Target, a winged helix-turn-helix transcriptional regulator from Jatrophihabitans (possibly one domain of it): MTSPTRDSTTDRPLAELFTLIGRRWTLRILWELRERTLSFNDLRRAVGGMSQSVLVTRLTELFGAGLVADVAGGYRLTPDGESLAREIGHLDAWAARWATDR
Starting binder, a 118-residue nanobody: QVQLQESGGGLVQAGGSLRLSCAASGYTFSFLMMGWYRQAPGKEREFVAAIFSSGTKAYADSVKGRFTISRDNAKNTVYLQMNSLKPEDTAVYYCAAAVRREYLEWYWGQGTQVTVSS

Backbone model:
Amino acid sequence: MTSPTRDSTTDRPLAELFTLIGRRWTLRILWELRERTLSFNDLRRAVGGMSQSVLVTRLTELFGAGLVADVAGGYRLTPDGESLAREIGHLDAWAARWATDR
Amino acid sequence: QVQLQESGGGLVQAGGSLRLSCAASGYTFSFLMMGWYRQAPGKEREFVAAIFSSGTKAYADSVKGRFTISRDNAKNTVYLQMNSLKPEDTAVYYCAAAVRREYLEWYWGQGTQVTVSS
């Protein structure tokens, strides 16, 4: 056995990812941070409708997941975060085609 | 088990200053986040300020420019310097910290009262 006991969430990486990105605002935060650094207040304005408390919570979750880092001047995606945002972009393109070609 | 202890609250006249401290114990490594929230009577708890593991800071709009968060990593302590205090700043101030174990875990202090008189 190469691993200790794992819960069902750990055994299903996609389900774990969906739990993370399924939280309200998380996908929008990842999207707004593509290829740029935003301050706390600029990020809150870019997403819109999100309380400061919720933004702190979402950023803390994303730091823990290794998808966002805090840097001088604010917040940016890590390499893993940028890779995930690209995959979301492919899904977005798929959804646009699906909606048009139904 | 992480324990957070606030200190430094009290009564102060409008325009005055206070410095809050929050000492963390029961955990020997860095936090993802440490910060301050406050709750006035009859209102929801609201965010005030946070400092993240790299030292990046975030502030609520209502306190930006008046409050400064800082950290002493050697003492596992976070501070909130509150200047130009207003009666609207009257609240119980809570220290908060987030730790990544298997899951993200949040810890809260018991709170310290800040009262700003006219």

Proteins of this family typically bind DNA and control transcription. The nanobody sat on a patch built mostly from the target's helices, with Phe40, Asn41, Arg44, Gln52, Ser53, Val56, Thr57, Thr60, Glu61, Phe63 and Gly64. Beside them lay a strand-and-loop edge with Asp70, Val71, Gly74 and Tyr75. The patch is part greasy, part polar, with charge at Arg44, Glu61 and Asp70.

In the starting design, the binder's CDR2 covered the most varied ground. Phe52 lay against the target's Phe63 and Tyr75, Ser54 and Thr56 hydrogen-bonded to Asp70, and Ala58 rested on Phe40. From CDR3, Leu104 and Trp106 met the helix around Thr57, Thr60 and Glu61. Leu32 in CDR1 touched Thr60 and Gly64. Two framework residues helped: Phe47 against Phe40, Gln52, Ser53 and Val56, and Asp61 in a salt bridge with Arg44.

Nothing here was tested at the bench: structures and outcomes alike were computed by a structure prediction model. Each trial was compared with the baseline, the best design so far, and a change was carried forward only if it beat that baseline. Residues are numbered sequentially along each chain, not by an antibody scheme.

## Trial 1: Y103K

Tyr103 sits in the binder's CDR3, but it made no lasting contact with the target. The change swapped its aromatic ring for a flexible, positively charged chain.

The new version was a better predicted binder, and Lys103 joined the baseline. Lys103 had no lasting contact with the target either, so the contacts don't explain the gain.

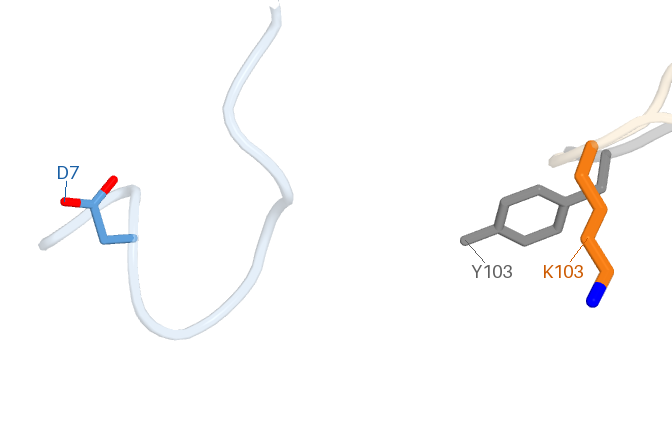
Y103K in CDR3, with the old side chain in gray, the new one in orange and the target's Asp7 in blue. Each close-up shows one of several predicted models, with close polar atoms joined by dashes; the text counts only contacts that most of the models share.

## Trial 2: T56I

Thr56, in CDR2, hydrogen-bonded to the target's Asp70 and also rested against Asp70 and Tyr75. Isoleucine is larger and has no hydroxyl group.

Predicted affinity was far lower, and the baseline stayed as it was. The model could not place Ile56 with confidence, so its contacts are unknown. A likely reason is that isoleucine cannot make the hydrogen bond to Asp70.

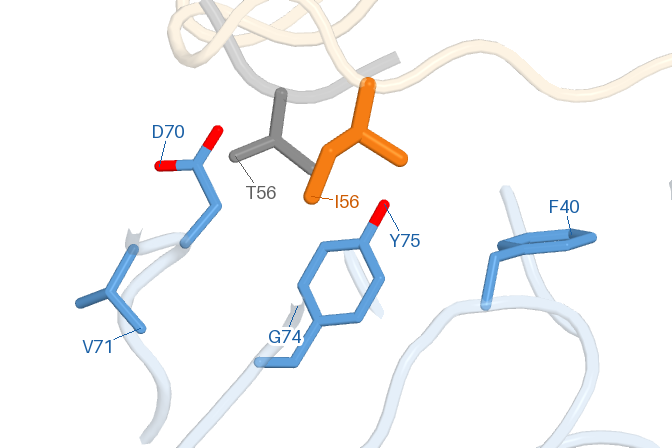
T56I in CDR2, shown with the target's Phe40, Asp70, Val71, Gly74 and Tyr75.

## Trial 3: T56V

The same threonine was changed again, this time to valine, which is close to threonine in size but has a methyl group in place of the hydroxyl. At stake were the same hydrogen bond to Asp70 and the contacts with Asp70 and Tyr75.

By the model, this variant was less likely to bind, though the drop was smaller than with isoleucine. It was not kept. Val56 still lay against Asp70 and Tyr75, but the hydrogen bond was gone. That points to the hydroxyl as the part that mattered, since shape alone did not make up for it.

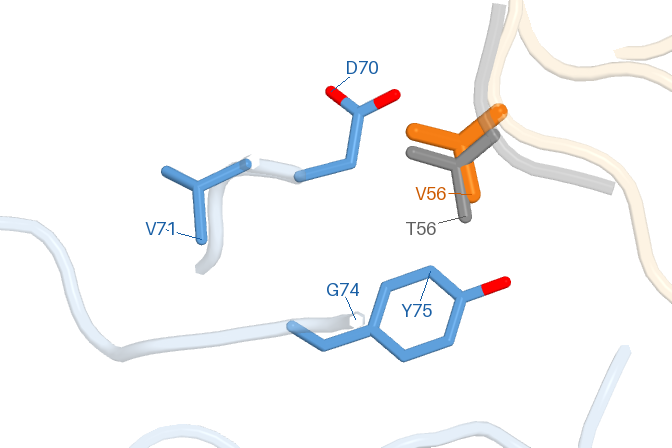
T56V in CDR2, shown with the target's Asp70, Val71, Gly74 and Tyr75.

## Trial 4: W106L

Trp106, near the end of CDR3, lay across the target's Thr57 and Thr60. Leucine is also nonpolar, but much smaller and not aromatic.

The change was predicted to destabilize the complex badly, and the baseline kept its tryptophan. No reliable position emerged for Leu106. The probable cause is lost size: leucine has too little surface to cover what the broad ring system covered.

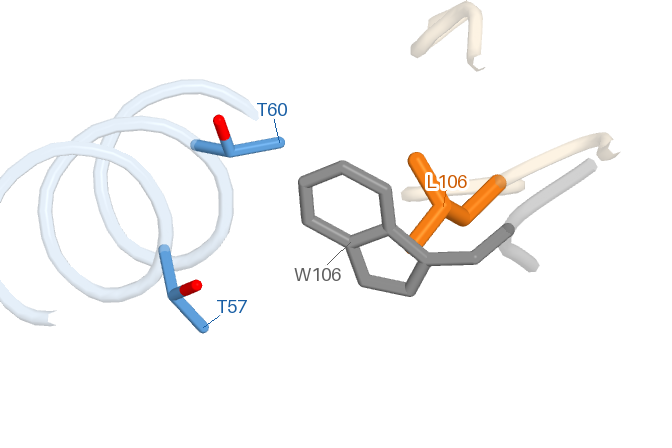
W106L in CDR3, shown with the target's Thr57 and Thr60.

## Trial 5: S53N

Ser53 in CDR2 made only marginal contact with the target's Asp70. Asparagine is larger and still polar.

Predicted binding was essentially unchanged, so the change was not carried forward. Asn53 had no lasting contact with the target. With so little contact to lose, a flat result is unsurprising.

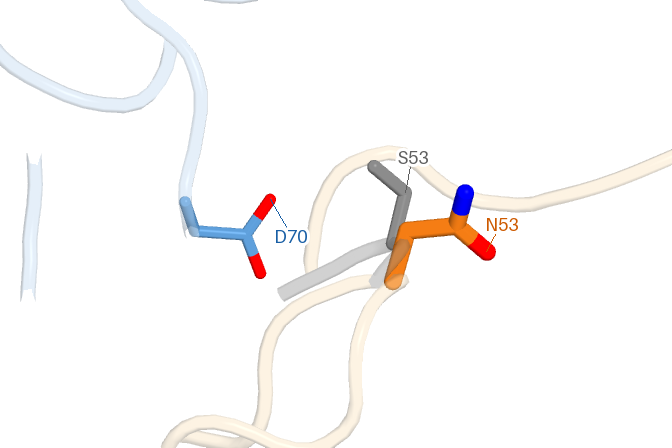
S53N in CDR2, shown with the target's Asp70.

## Trial 6: Y59Q and R100E

Two changes came together. Tyr59, at the end of CDR2, hydrogen-bonded through its backbone to the target's Gln52. Arg100, in CDR3, lay against Gly64. The first change replaced an aromatic side chain with a polar one, and the second turned a positive charge into a negative one.

The pair brought a large predicted loss, and neither change was kept. Neither new residue could be placed confidently. The charge reversal is a plausible contributor, but the trial cannot separate it from the loss of the tyrosine ring.

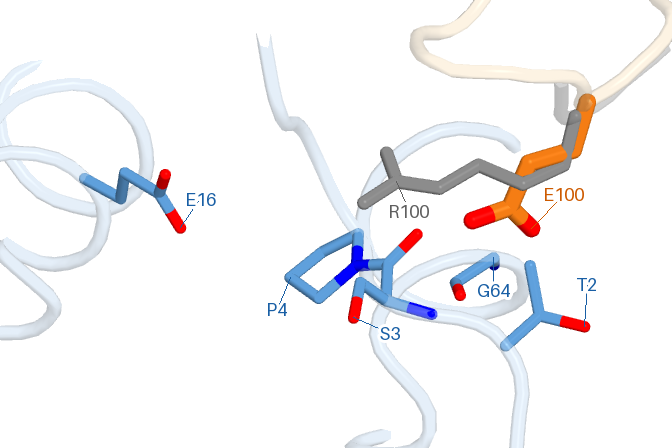
R100E in CDR3, shown with the target's Thr2, Ser3, Pro4, Glu16 and Gly64.

## Trial 7: F52D and L104T

This trial also paired two changes. Phe52 in CDR2 lay against the target's Phe63 and Tyr75, while Leu104 in CDR3 covered Thr60 and Glu61. Aspartate put a negative charge where the phenylalanine had been, and threonine made position 104 smaller and more polar.

The double variant was a much poorer predicted binder, and the baseline did not move. Neither new side chain had a dependable position. A charged group suits a greasy, aromatic spot badly, which may account for much of the loss, but the share due to L104T is unknown.

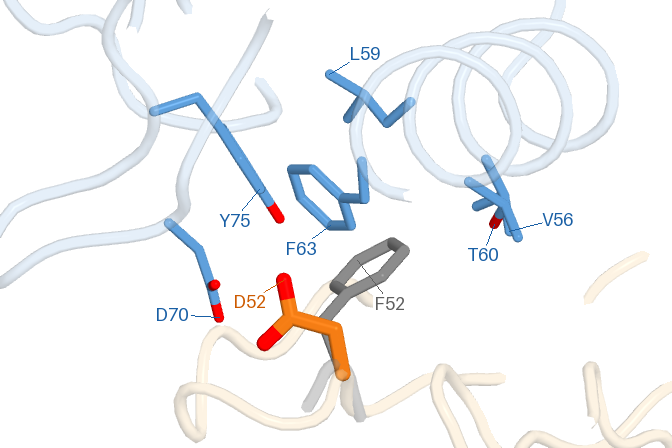
F52D in CDR2, laid onto the earlier design's pose, with the target's Val56, Leu59, Thr60, Phe63, Asp70 and Tyr75.

## Trial 8: M34L and L104V

Position 104 came up again, now with a milder swap and a different partner. Met34, in CDR1, had no lasting contact with the target. Leu104 still covered Thr60 and Glu61, and valine is a slightly shorter nonpolar residue.

Together the changes were predicted to stabilize the complex, and both entered the baseline. Val104 made only light contact with Thr60, Glu61 and Gly64, while the binder's Leu32 gained a contact with Phe63. That new greasy contact may have helped, but the trial does not show which change produced it.

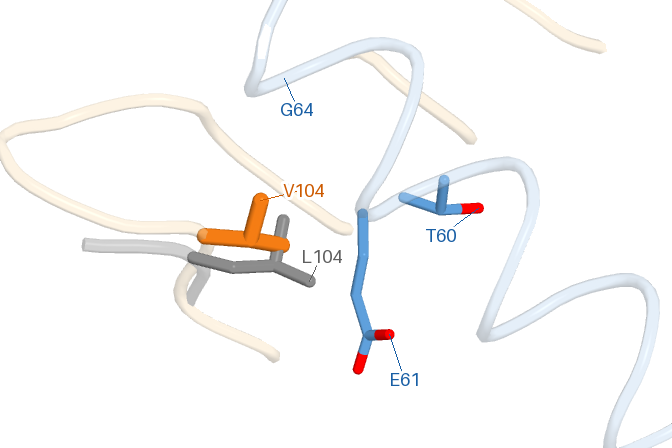
L104V in CDR3, shown with the target's Thr60, Glu61 and Gly64.

## Trial 9: F52H

In the new baseline, Phe52 touched the target's Val56, Phe63, Asp70 and Tyr75. Histidine keeps an aromatic ring, but a smaller and more polar one.

The model made this variant far less likely to bind, and Phe52 stayed. His52 had no trustworthy placement. Its polarity probably fits poorly among Val56, Phe63 and Tyr75, even though it is aromatic.

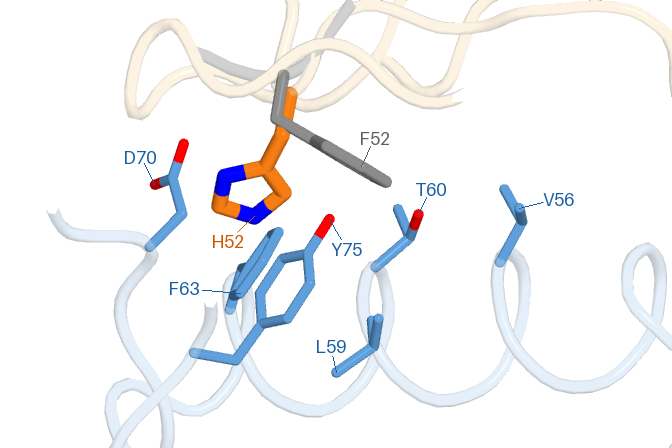
F52H in CDR2, laid onto the earlier design's pose, with the target's Val56, Leu59, Thr60, Phe63, Asp70 and Tyr75.

## Trial 10: A58G

Ala58, in CDR2, rested its small methyl group on the target's Phe40. Glycine removes that methyl and nothing else.

For so small a change, the predicted loss was large, and alanine was retained. Contact with Phe40 became marginal, and Leu32 lost its contact with Phe63. Less nonpolar surface against Phe40 is a reasonable part of the explanation, though it seems modest beside the size of the drop.

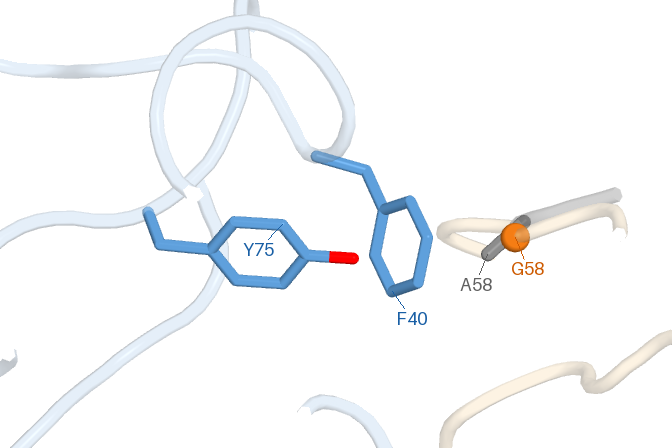
A58G in CDR2, shown with the target's Phe40 and Tyr75.

## Trial 11: S53I

Ser53 still made only marginal contact with Asp70. This time the small polar residue became a larger, greasy one.

Predicted affinity was higher, and Ile53 became part of the baseline. Its contact with Asp70 was as slight as the serine's had been, so the contacts seen here do not explain the improvement.

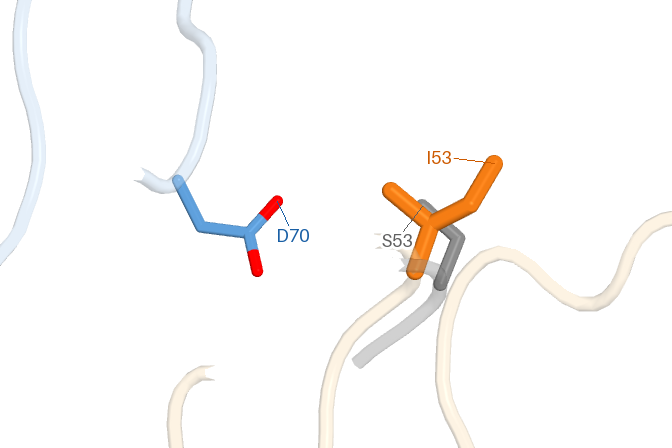
S53I in CDR2, shown with the target's Asp70.

## Trial 12: M33N and S54H

Met33 in CDR1 lay against the target's Val56. Ser54 in CDR2 was tied to Asp70 by several hydrogen bonds: one from its own backbone, and others from its side chain to the backbone and side chain of Asp70. The changes put a polar residue at 33 and a bulky ring at 54.

The result was a severe predicted loss, and neither change was adopted. Neither new residue settled into a confident position. Polar asparagine is a weak match for Val56, and histidine is much larger than serine, so either could be to blame.

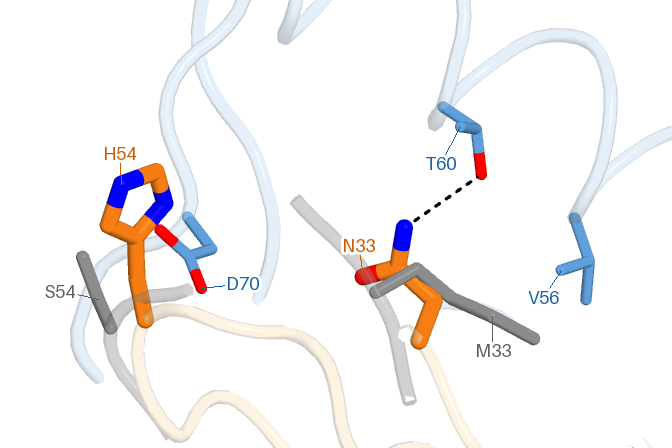
S54H in CDR2 and M33N in CDR1, shown with the target's Val56, Thr60 and Asp70.

## Trial 13: F52Y

Phe52 again touched Val56, Phe63, Asp70 and Tyr75. Tyrosine keeps the ring and adds one hydroxyl, about as gentle a swap as this position allows.

Even so, the variant was a far poorer predicted binder, and the baseline held. Tyr52 kept Phe63 and Tyr75 but lost Val56 and Asp70. Nearby, Leu32 let go of Phe63 and Gly64, and Met33 of Val56. The added polar group, or the room it needs, probably disturbed this close-fitting region.

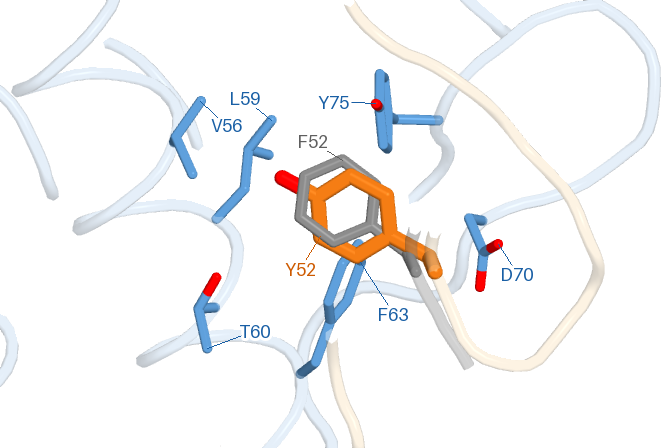
F52Y in CDR2, shown with the target's Val56, Leu59, Thr60, Phe63, Asp70 and Tyr75.

## Trial 14: F52V

Here the same phenylalanine, with the same four target neighbors, became valine, which is nonpolar but much smaller and has no ring.

This too was predicted to destabilize the complex strongly, and it was dropped. Val52 could not be placed with confidence. Being greasy was evidently not enough in the model, and the missing size and aromatic surface are the likely reason.

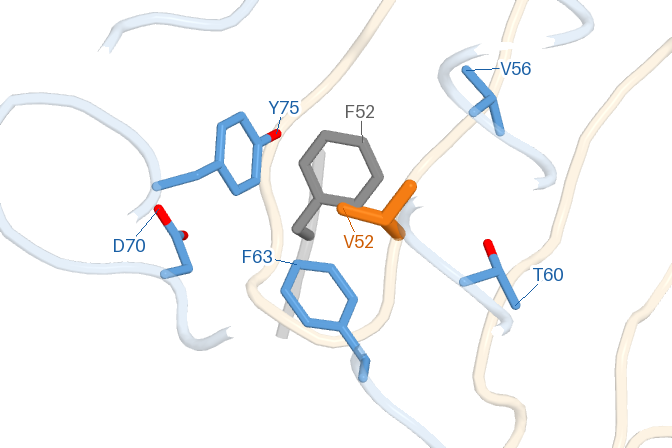
F52V in CDR2, shown with the target's Val56, Thr60, Phe63, Asp70 and Tyr75.

## Trial 15: W106Q

Trp106 still lay across Thr57 and Thr60. Glutamine is polar, flexible and much less bulky.

A predicted loss followed, plain but smaller than the one with leucine, and tryptophan remained. Gln106 had no lasting contact with the target. Like leucine, it lacks the broad aromatic surface, which fits both results, but the contacts do not show why leucine fared worse.

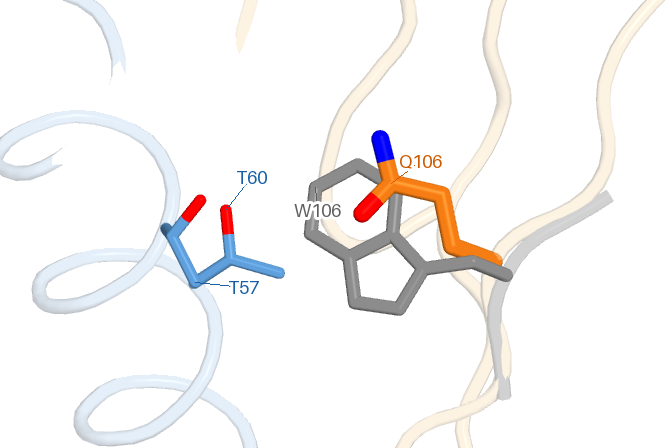
W106Q in CDR3, shown with the target's Thr57 and Thr60.

## Trial 16: S54G

Ser54 held Asp70 through both its backbone and its side chain. Glycine has no side chain, so only the backbone bond could survive.

By the model, the glycine version was more likely to bind, and it became the baseline. The backbone bond to Asp70 remained, and Ile53 gained a contact with Phe63. On the other side of the ledger, Phe52 lost its contact with Asp70, and Thr56 lost a hydrogen bond to the backbone of Val71. The new greasy contact may have contributed, but the contacts alone do not clearly account for the gain.

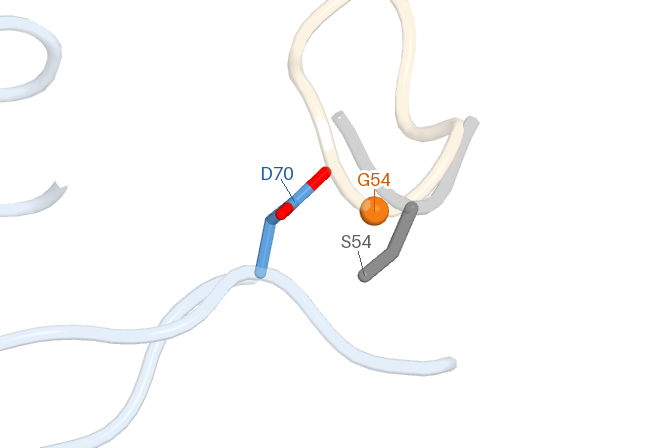
S54G in CDR2, shown with the target's Asp70.

## Trial 17: F52L

In this baseline, Phe52 touched Val56, Phe63 and Tyr75. Leucine is nonpolar and fairly large, but not aromatic.

Predicted affinity fell sharply, and the change was rejected. Leu52 leaned on Phe40 and Val56 instead, giving up Phe63 and Tyr75. Thr56 gained Phe40 and Val104 gained Gly64, but Leu32 lost Phe63 and Gly64, and Phe47 lost Gln52. Without a ring, leucine probably could not hold the two aromatic neighbors.

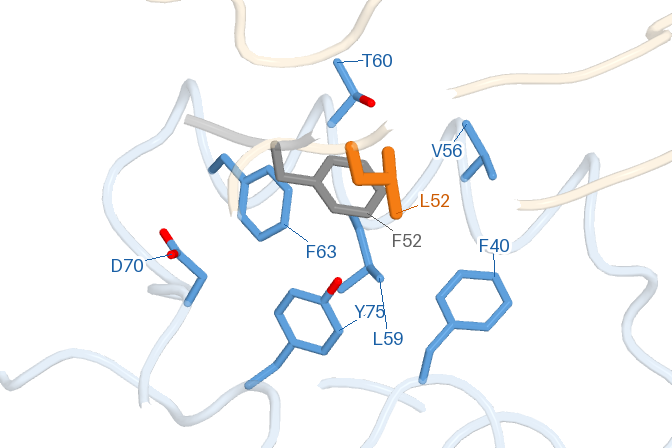
F52L in CDR2, shown with the target's Phe40, Val56, Leu59, Thr60, Phe63, Asp70 and Tyr75.

## The final design

The best design was the baseline left by trial 16. It carried M34L, S53I, S54G, Y103K and L104V, and was a far better predicted binder than the starting nanobody.

Final binder: QVQLQESGGGLVQAGGSLRLSCAASGYTFSFLMLGWYRQAPGKEREFVAAIFIGGTKAYADSVKGRFTISRDNAKNTVYLQMNSLKPEDTAVYYCAAAVRREKVEWYWGQGTQVTVSS

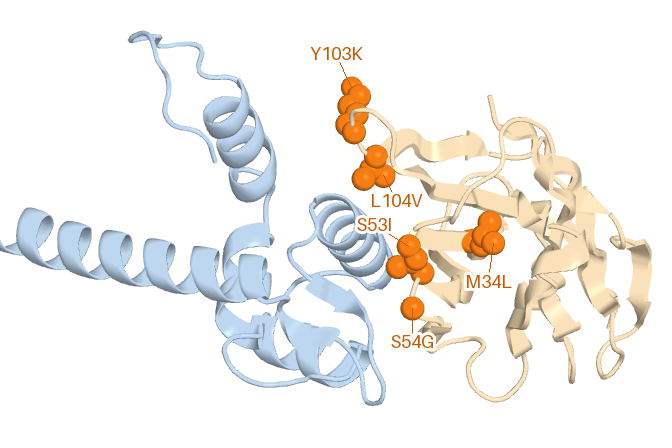
The whole final complex, with the target in pale blue, the binder in pale orange and the side chains that differ from the start as orange spheres.

## What this target wants from a binder

The predictions favor a nonpolar aromatic residue at binder position 52, facing the target's Val56, Phe63 and Tyr75. Histidine, tyrosine, valine and leucine each brought a large predicted loss there, and so did aspartate, although it was tested alongside another change. Neither a ring nor greasiness was enough alone.

Position 106 favored tryptophan, whose broad surface covered Thr57 and Thr60. Position 56 favored threonine, which can hydrogen-bond to Asp70 while resting against it; valine and isoleucine cannot make that bond. At 58, alanine's small methyl against Phe40 was preferred to glycine.

Near Asp70, the predictions favored glycine at 54, where the backbone still made its hydrogen bond. Histidine there came with a large loss, but M33N was changed at the same time. Isoleucine was favored at 53, where serine and asparagine scored about alike.

Other lessons are less certain. Valine at 104 came with a gain, but alongside M34L. Keeping Tyr59 and Arg100 looks prudent, though they were only tested together. Lysine at 103 helped for reasons the contacts do not show. Leu32, Phe47 and Asp61, the last paired with Arg44, were never varied; their contacts in the final model argue for leaving them alone.

What to avoid, as far as the predictions go, is polarity, charge or lost aromatic surface at 52, a smaller side chain at 106, and the loss of the hydroxyl at 56.